Tuning a minibinder against an NPC2-like protein from abalone

The target is the NPC intracellular cholesterol transporter 2-like protein from Haliotis (abalone). The site is a largely hydrophobic surface, with Phe74, Trp76, Met83, Phe84, Pro85 and Ile121 in strands, and Tyr86 through Leu90 and Ala117 through Pro119 in loops. It also includes the charged loop residues Arg52 and Asp80.

Target sequence: MFLHLAAILILTVGSCSGDSVTEYKDCGSSVGEINRIDITPCKSSVRCGIPRGINATLAVNFTAAAQITSAKNFIWGIVDDNMFPYPVPLDACDHMKCPLQSGSQAVYNNAFFISEAFPKINVTAKFQLVDQLDRRIICFTVPIQVLWG

The starting binder, a 67-residue helical miniprotein: QELVDLDELEELHQEHPDAFGEEEFQQFIEIYRAFQRNGGKNPRLRRIFQAFSERWLEFFEELRARQ

Structure prediction before any mutation:
Amino acid sequence: MFLHLAAILILTVGSCSGDSVTEYKDCGSSVGEINRIDITPCKSSVRCGIPRGINATLAVNFTAAAQITSAKNFIWGIVDDNMFPYPVPLDACDHMKCPLQSGSQAVYNNAFFISEAFPKINVTAKFQLVDQLDRRIICFTVPIQVLWG
Amino acid sequence: QELVDLDELEELHQEHPDAFGEEEFQQFIEIYRAFQRNGGKNPRLRRIFQAFSERWLEFFEELRARQ
């Protein structure tokens, strides 16, 4: 009886203070554990609203669960069942400390200009880090709304 | 609103074949070509493709500037 309730509680995504994302889903983090996700600005607790025409910042606090010597970063926007790759320079070590030892805490930091070419839409953002052995470090999705700036 | 030409994007990609996520570029091209095969008429989806295409163009220009 208690094990089923504990499993349900384990699936609860974390909540944080400030500009922390409260609604995210893990999509297969393996050699890392997500501790906290911050998106600035984030104008709704239900669907993170980001105005067009500004830089949005992403900070991901995570714990390495293996030795990581290099990493790649990937971002997608999911709209109407289409998974649109959003290009970023591949080397994630420009945005976090590398190397990382197993058990160490790290923060990935990046900023993205949200072009005014985007319509006002609901987007599920997907973020992924992959290590030198093509293992998934962290993976998450966040519901986003692109707002009129 | 002017759409970015896929042939232009592919030419720019050929200039920078190893600088970024090759699979991610091919994913974008695949969904864009599928949209074109279906007539390319949905105005909202057309704007979304335009915005992502412009981001890819900007990205290739950023890579060129780093050379």

It meets the target through helices 2 and 3. All structures and binding effects here are computed, and none is measured. Every mutation is in the binder, and each step is compared with the parent, meaning the best design up to that point.

1. F52V+E54I is predicted to leave the stability of the complex about the same, so the parent stays. In helix 3, binder Phe52 lies against the target's Phe84, Tyr86 and Phe118, whereas the smaller valine reaches only Phe118. Binder Glu54 grazes target Ala117, and isoleucine there has no lasting contact. Binder Arg44 also trades its salt bridge with target Asp80 for packing on Ile121. The contacts do not explain why giving up so much aromatic packing costs so little.

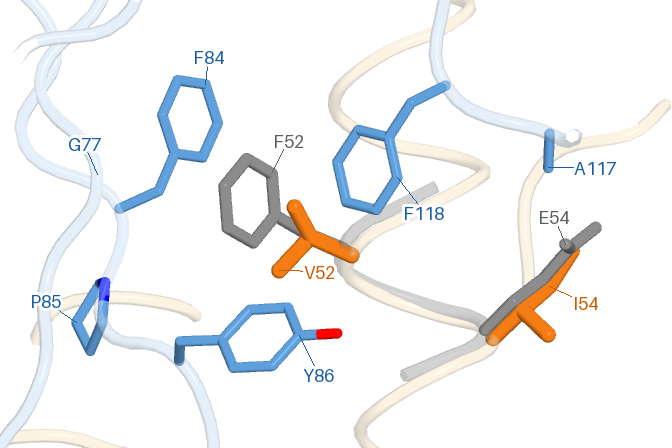
F52V+E54I near target Phe84, Tyr86, Ala117 and Phe118, with old side chains in gray, new ones in orange and target residues in blue. Throughout, dashed lines are the polar contacts of just the one model drawn; some don't hold up in repeat predictions, and the text doesn't count them.

2. With F20Y+R55I, predicted stability hardly moves, and neither mutation is kept. Binder Phe20, in a loop, only brushes target Leu90, and tyrosine is similarly loose against Val88 and Leu90. In helix 3, isoleucine keeps the packing of Arg55 on the target's Tyr86 and Pro87 and adds Phe118. Arginine may be serving mainly through its hydrocarbon stem here, a job that isoleucine can also do.

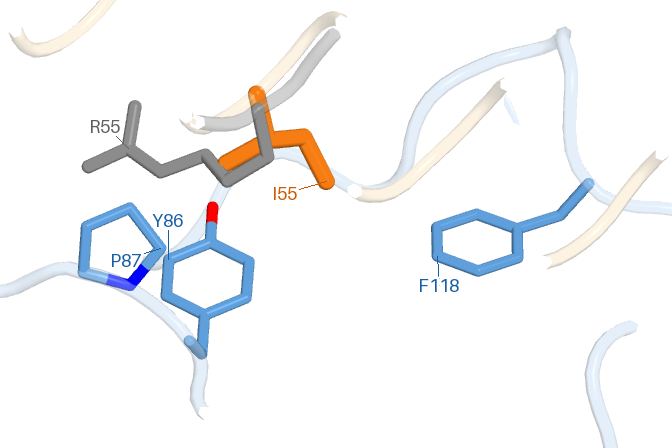
R55I with target Tyr86, Pro87 and Phe118.

3. E24D+R44W is predicted to destabilize the complex and is dropped. Binder Glu24, in helix 2, rests on the target's Phe74, Trp76 and Pro85. Aspartate has the same charge but is one carbon shorter, and it touches only Pro85. In helix 3, tryptophan replaces the salt bridge from Arg44 to target Asp80 with packing on Val79, Asp80 and Ile121, while binder Ile48 also picks up Val79. Either the shorter reach or the lost charge pair could be responsible, although the salt bridge disappears in step 1 without a net penalty.

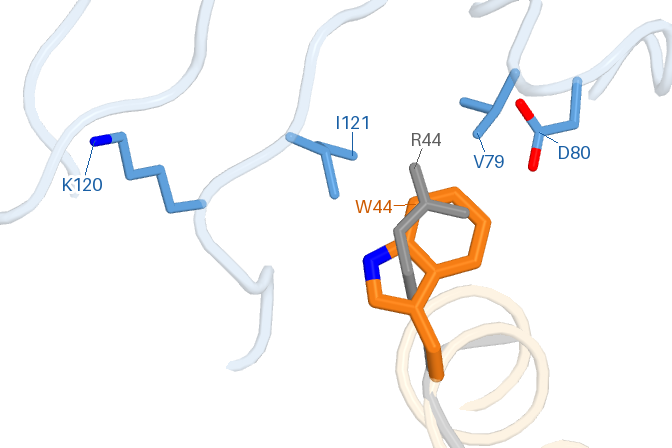
R44W with target Val79, Asp80, Lys120 and Ile121.

4. The model expects F49Y to destabilize the complex, and Phe49 stays. Both rings pack on target Phe84 from helix 3, and binder Arg55 even gains a hydrogen bond to target Tyr86, so the contacts offer no obvious cause. One possibility is that the added hydroxyl sits in greasy surroundings, where it gives up water without finding a partner.

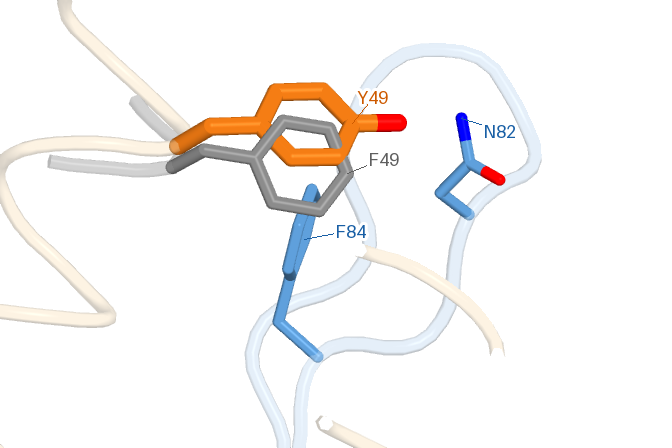
F49Y with target Asn82 and Phe84.

5. F59I comes out roughly neutral for predicted stability and is not carried forward. Binder Phe59, in helix 3, covers the target's Pro87, Val88 and Pro89, while isoleucine keeps just the prolines. Binder Phe20 now settles onto that same stretch, and binder Phe28 loses touch with target Phe84. The gains and losses may simply cancel.

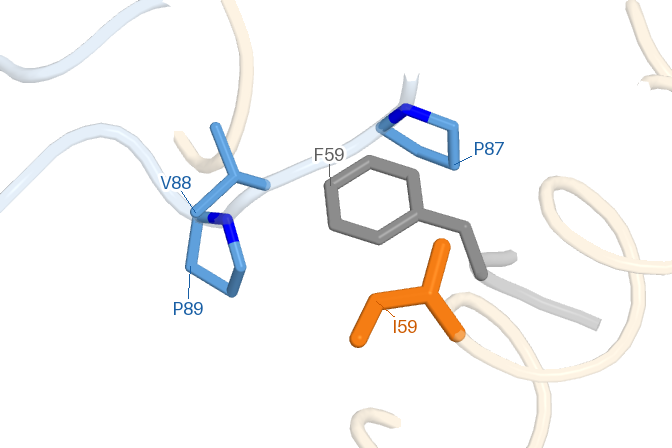
F59I with target Pro87, Val88 and Pro89.

6. I48Y+F52A destabilizes the complex in the prediction, leaving the parent in place. Binder Ile48, in helix 3, sits against the target's Phe84, Pro119 and Ile121, and tyrosine extends this to Val79, Phe118 and Val123. Alanine at 52 gives up the aromatic packing and only skims Phe118. Elsewhere, binder Leu45 gains target Val79 and Phe84, Arg55 hydrogen-bonds to target Tyr86, and Phe28 comes off target Phe84. The tyrosine's wider reach may not make up for a hollow at 52, or its bulk may itself be the trouble.

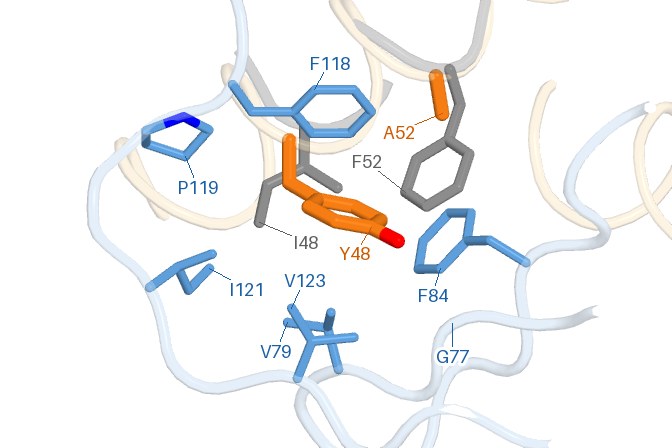
I48Y+F52A with target Val79, Phe84, Phe118, Pro119, Ile121 and Val123.

7. F59Q is predicted to stabilize the complex and becomes the new parent. Glutamine touches only target Pro87, leaving Val88 and Pro89 behind, and binder Phe20 takes up packing on that whole stretch. This suggests that the ring at 59 was in Phe20's way. That cannot be the full story, since isoleucine also lets Phe20 in and gives no gain. Glutamine may better suit a partly exposed position, and it avoids the loss of binder Phe28's contact with target Phe84 seen in step 5.

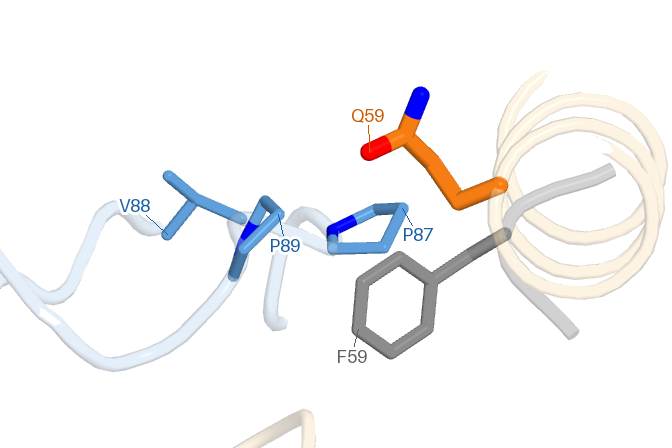
F59Q with target Pro87, Val88 and Pro89.

8. For E24W+L45Q, the prediction is a less stable complex, so the F59Q parent stands. Tryptophan keeps binder Glu24's contacts with the target's Phe74, Trp76 and Pro85, adds Ile75, and hydrogen-bonds to the backbone of Tyr86. In helix 3, binder Leu45 barely meets target Asn82, and glutamine has no steady partner. The parent's hydrogen bonds from Gln27 and Arg47 to the target backbone at Met83 and Phe118 disappear, as does its Gln50 packing on target Ala117. The big ring may shift the binder, or Leu45 may support the binder's own fold, and this pair cannot separate the two.

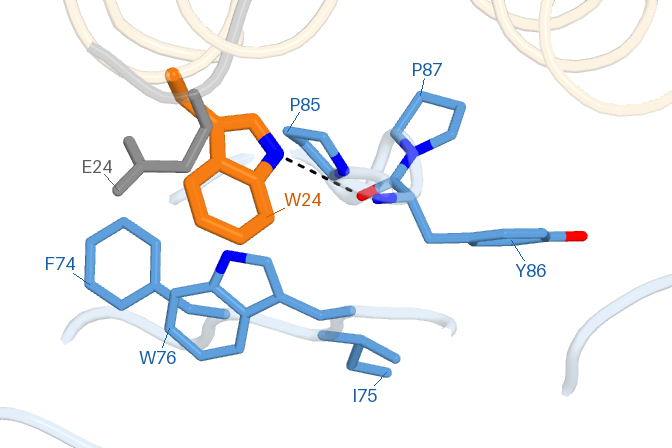
E24W with target Phe74, Ile75, Trp76, Pro85 and Tyr86.

9. E24L+I48H is expected to destabilize the complex and is set aside. Leucine touches the same target residues as binder Glu24, while histidine keeps those of Ile48 and adds Val79. Binder Gln27 and Arg47 lose hydrogen bonds to the target backbone at Met83 and Ala117, though Arg47 also moves away from the like-charged target Arg52. A polar imidazole among hydrophobic side chains is a plausible culprit, but the leucine cannot be cleared.

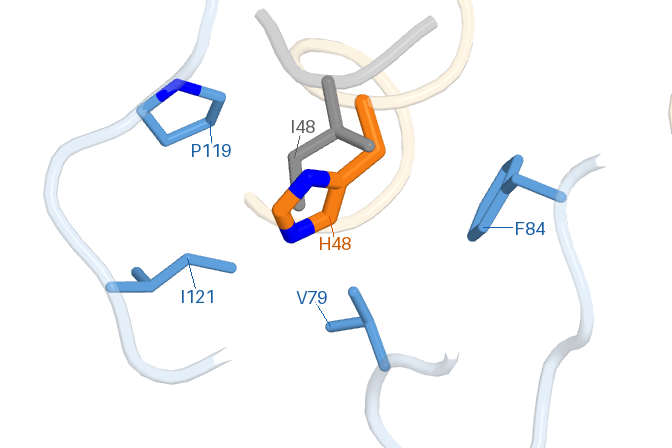
I48H with target Val79, Phe84, Pro119 and Ile121.

10. Computed stability falls with I31V, and the parent is unchanged. Binder Ile31 reaches from helix 2 to target Phe84, but valine, one carbon smaller, makes no steady contact with the target. The hydrogen bonds from binder Gln27 and Arg47 to the target backbone at Met83 and Ala117 go as well. Since this is a single mutation, it is good evidence that position 31 needs enough length to reach the surface.

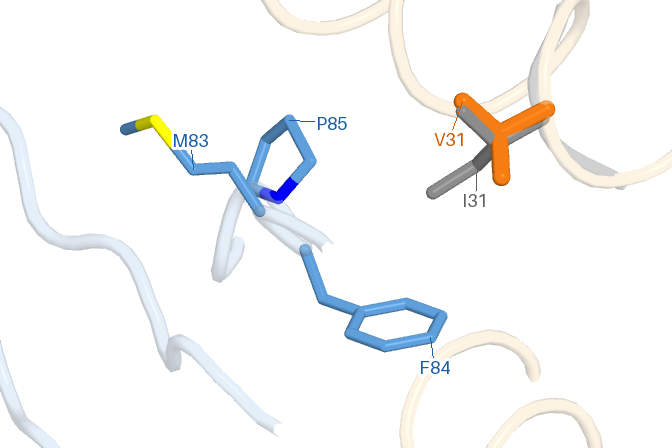
I31V with target Met83, Phe84 and Pro85.

11. I31M+Q50R is predicted to stabilize the complex, and both mutations join F59Q in the new parent. Methionine keeps target Phe84 and extends to Met83, as suits a long, flexible, nonpolar side chain. In helix 3, binder Gln50 packs on target Ala117, whereas arginine only grazes it. Binder Trp56 gains packing on target Tyr86, while hydrogen bonds are lost from Gln27 to target Trp76 and from Arg47 to the target backbone at Ala117 and Phe118. Better nonpolar packing seems to outweigh those bonds, though this step alone cannot divide the credit.

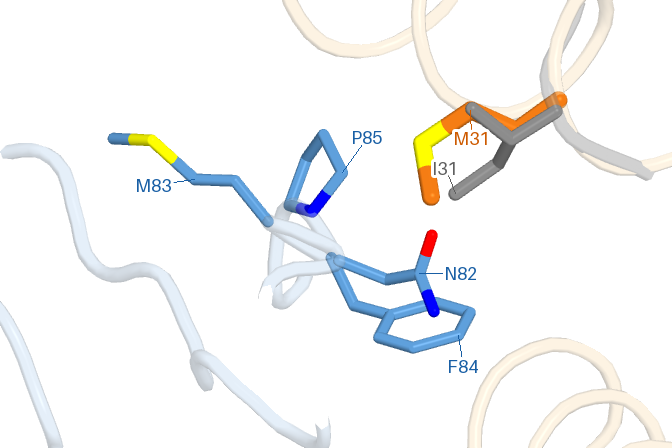
I31M with target Asn82, Met83, Phe84 and Pro85.

12. R50A makes no appreciable difference to predicted stability, so Arg50 remains. The faint contact with target Ala117 vanishes, and binder Glu54 gains a hydrogen bond to target Ser115. Since the arginine is dispensable, Met31 is the likelier source of the gain in step 11.

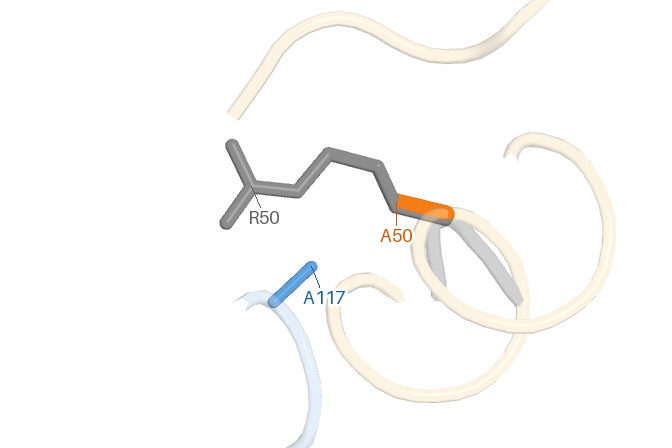
R50A with target Ala117.

13. F20R is predicted to destabilize the complex severely and is discarded. In this parent, binder Phe20 lies on the target's Pro87, Val88 and Pro89, but arginine merely brushes Val88 and Leu90. The neighboring backbone hydrogen bond between binder Ala19 and target Leu90 breaks, Glu24 leaves target Trp76, and Arg55 loses its hydrogen bond to target Tyr86. New contacts from binder Met31, Phe52 and Arg55 to the target's Asn82, Pro85 and Pro87 backbone, respectively, do not compensate. The ring probably holds the binder's loop on a nonpolar patch that suits a charged group poorly.

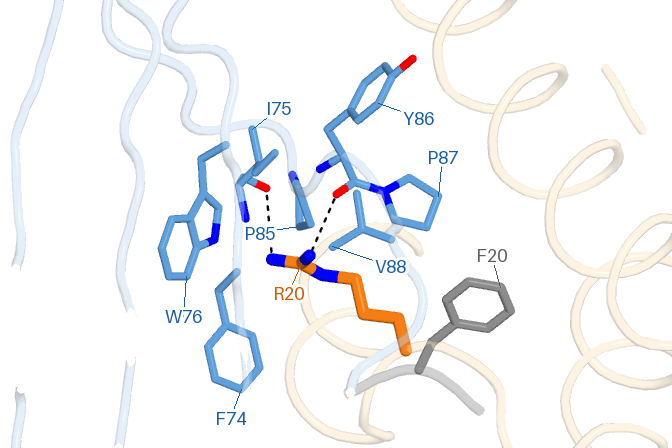
F20R with target Trp76, Pro85, Tyr86, Pro87 and Val88.

14. Under I48L, the modelled complex is about as stable as before, and Ile48 is retained. Leucine keeps the target's Phe84 and Pro119 and exchanges Ile121 for Val79, while binder Phe28 slips off Phe84. This spot apparently accepts either shape of medium aliphatic side chain, which fits the suspicion that tyrosine and histidine are too bulky or too polar.

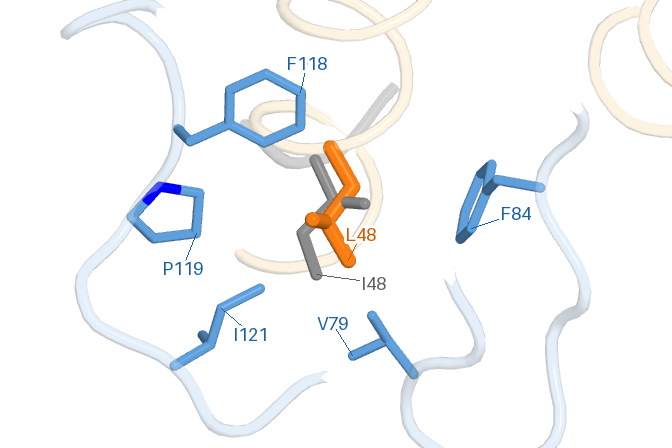
I48L with target Val79, Phe84, Pro119 and Ile121.

15. R47E neither stabilizes nor destabilizes the predicted complex to any clear degree, and it is not adopted. Binder Arg47, in helix 3, packs on target Pro119 and sits near the positive target Arg52. Glutamate keeps the packing and removes the like-charge pairing, but forms no salt bridge. The repulsion is probably weak to begin with, perhaps because water screens it.

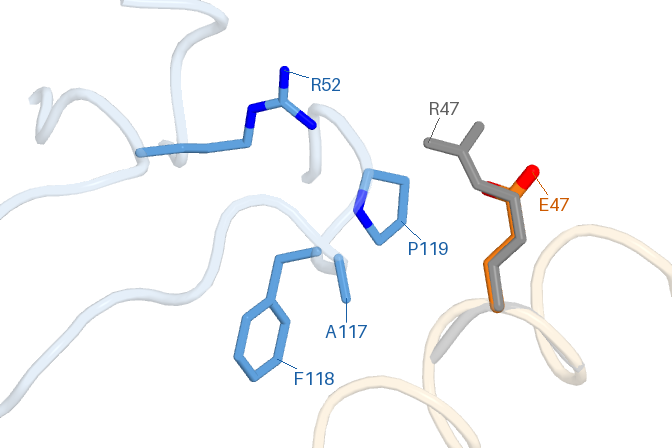
R47E with target Arg52, Ala117, Phe118 and Pro119.

16. Predicted stability is essentially unchanged by E11R, and the parent carries on. Binder position 11 is in helix 1, and neither glutamate nor arginine makes a steady contact with the target, which likely explains why the charge reversal goes unnoticed.

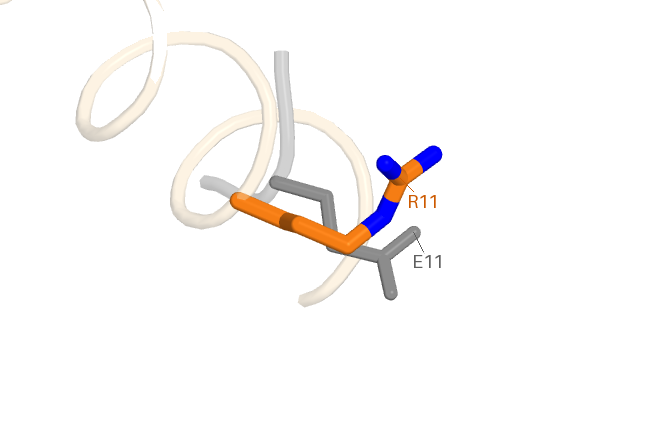
E11R, with no target residue near enough to be drawn.

17. M31K is predicted to destabilize the complex, so Met31 stays. Lysine is similarly long and still touches target Met83, but it loses Phe84, and binder Gln27 comes off target Pro85. Taken with the valine result, this suggests that position 31 needs both reach and a nonpolar tip that can rest on Phe84.

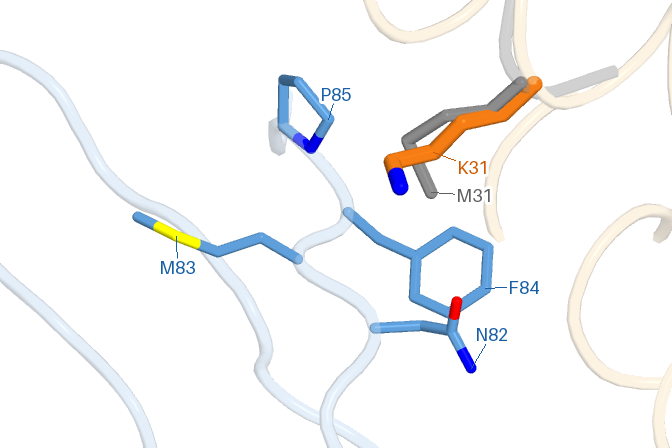
M31K with target Asn82, Met83, Phe84 and Pro85.

The best design overall is the one from step 11, carrying I31M+Q50R+F59Q. It is predicted to form a far more stable complex than the starting binder, and its interface is modelled with confidence.

Final sequence: QELVDLDELEELHQEHPDAFGEEEFQQFIEMYRAFQRNGGKNPRLRRIFRAFSERWLEQFEELRARQ

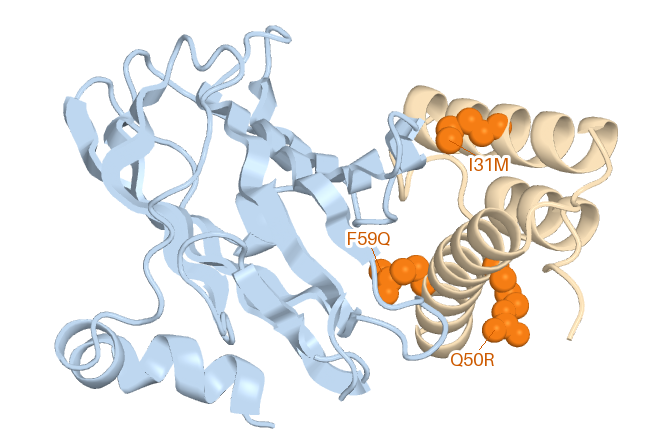
The whole final complex, with the target in pale blue, the binder in pale orange and the side chains that differ from the start as orange spheres.

The predictions favor a binder that covers the target's Met83 to Pro89 stretch with well-fitted nonpolar side chains. Target Phe84 is the hub, surrounded by binder Phe28, Met31, Ile48, Phe49 and Phe52. On the binder, position 31 does best long and uncharged, 48 takes isoleucine or leucine, and 49 prefers phenylalanine to tyrosine. Further along, the favored arrangement is binder Phe20 on target Pro87 to Pro89, with glutamine at 59 leaving it room and Ala19 pairing with the backbone of target Leu90. Binder Arg55 and Trp56 add packing around target Tyr86 and Pro87, and hydrogen bonds to Tyr86 and the Pro85 backbone, respectively.

Binder Glu24 is worth keeping against target Phe74, Trp76 and Pro85, although its unsuccessful replacements all come paired with other mutations. Binder positions 11, 47 and 50 look permissive. The predictions argue against a positive charge at 20 above all, and also against a short or charged residue at 31, a hydroxyl at 49, and probably a bulky or polar ring at 48.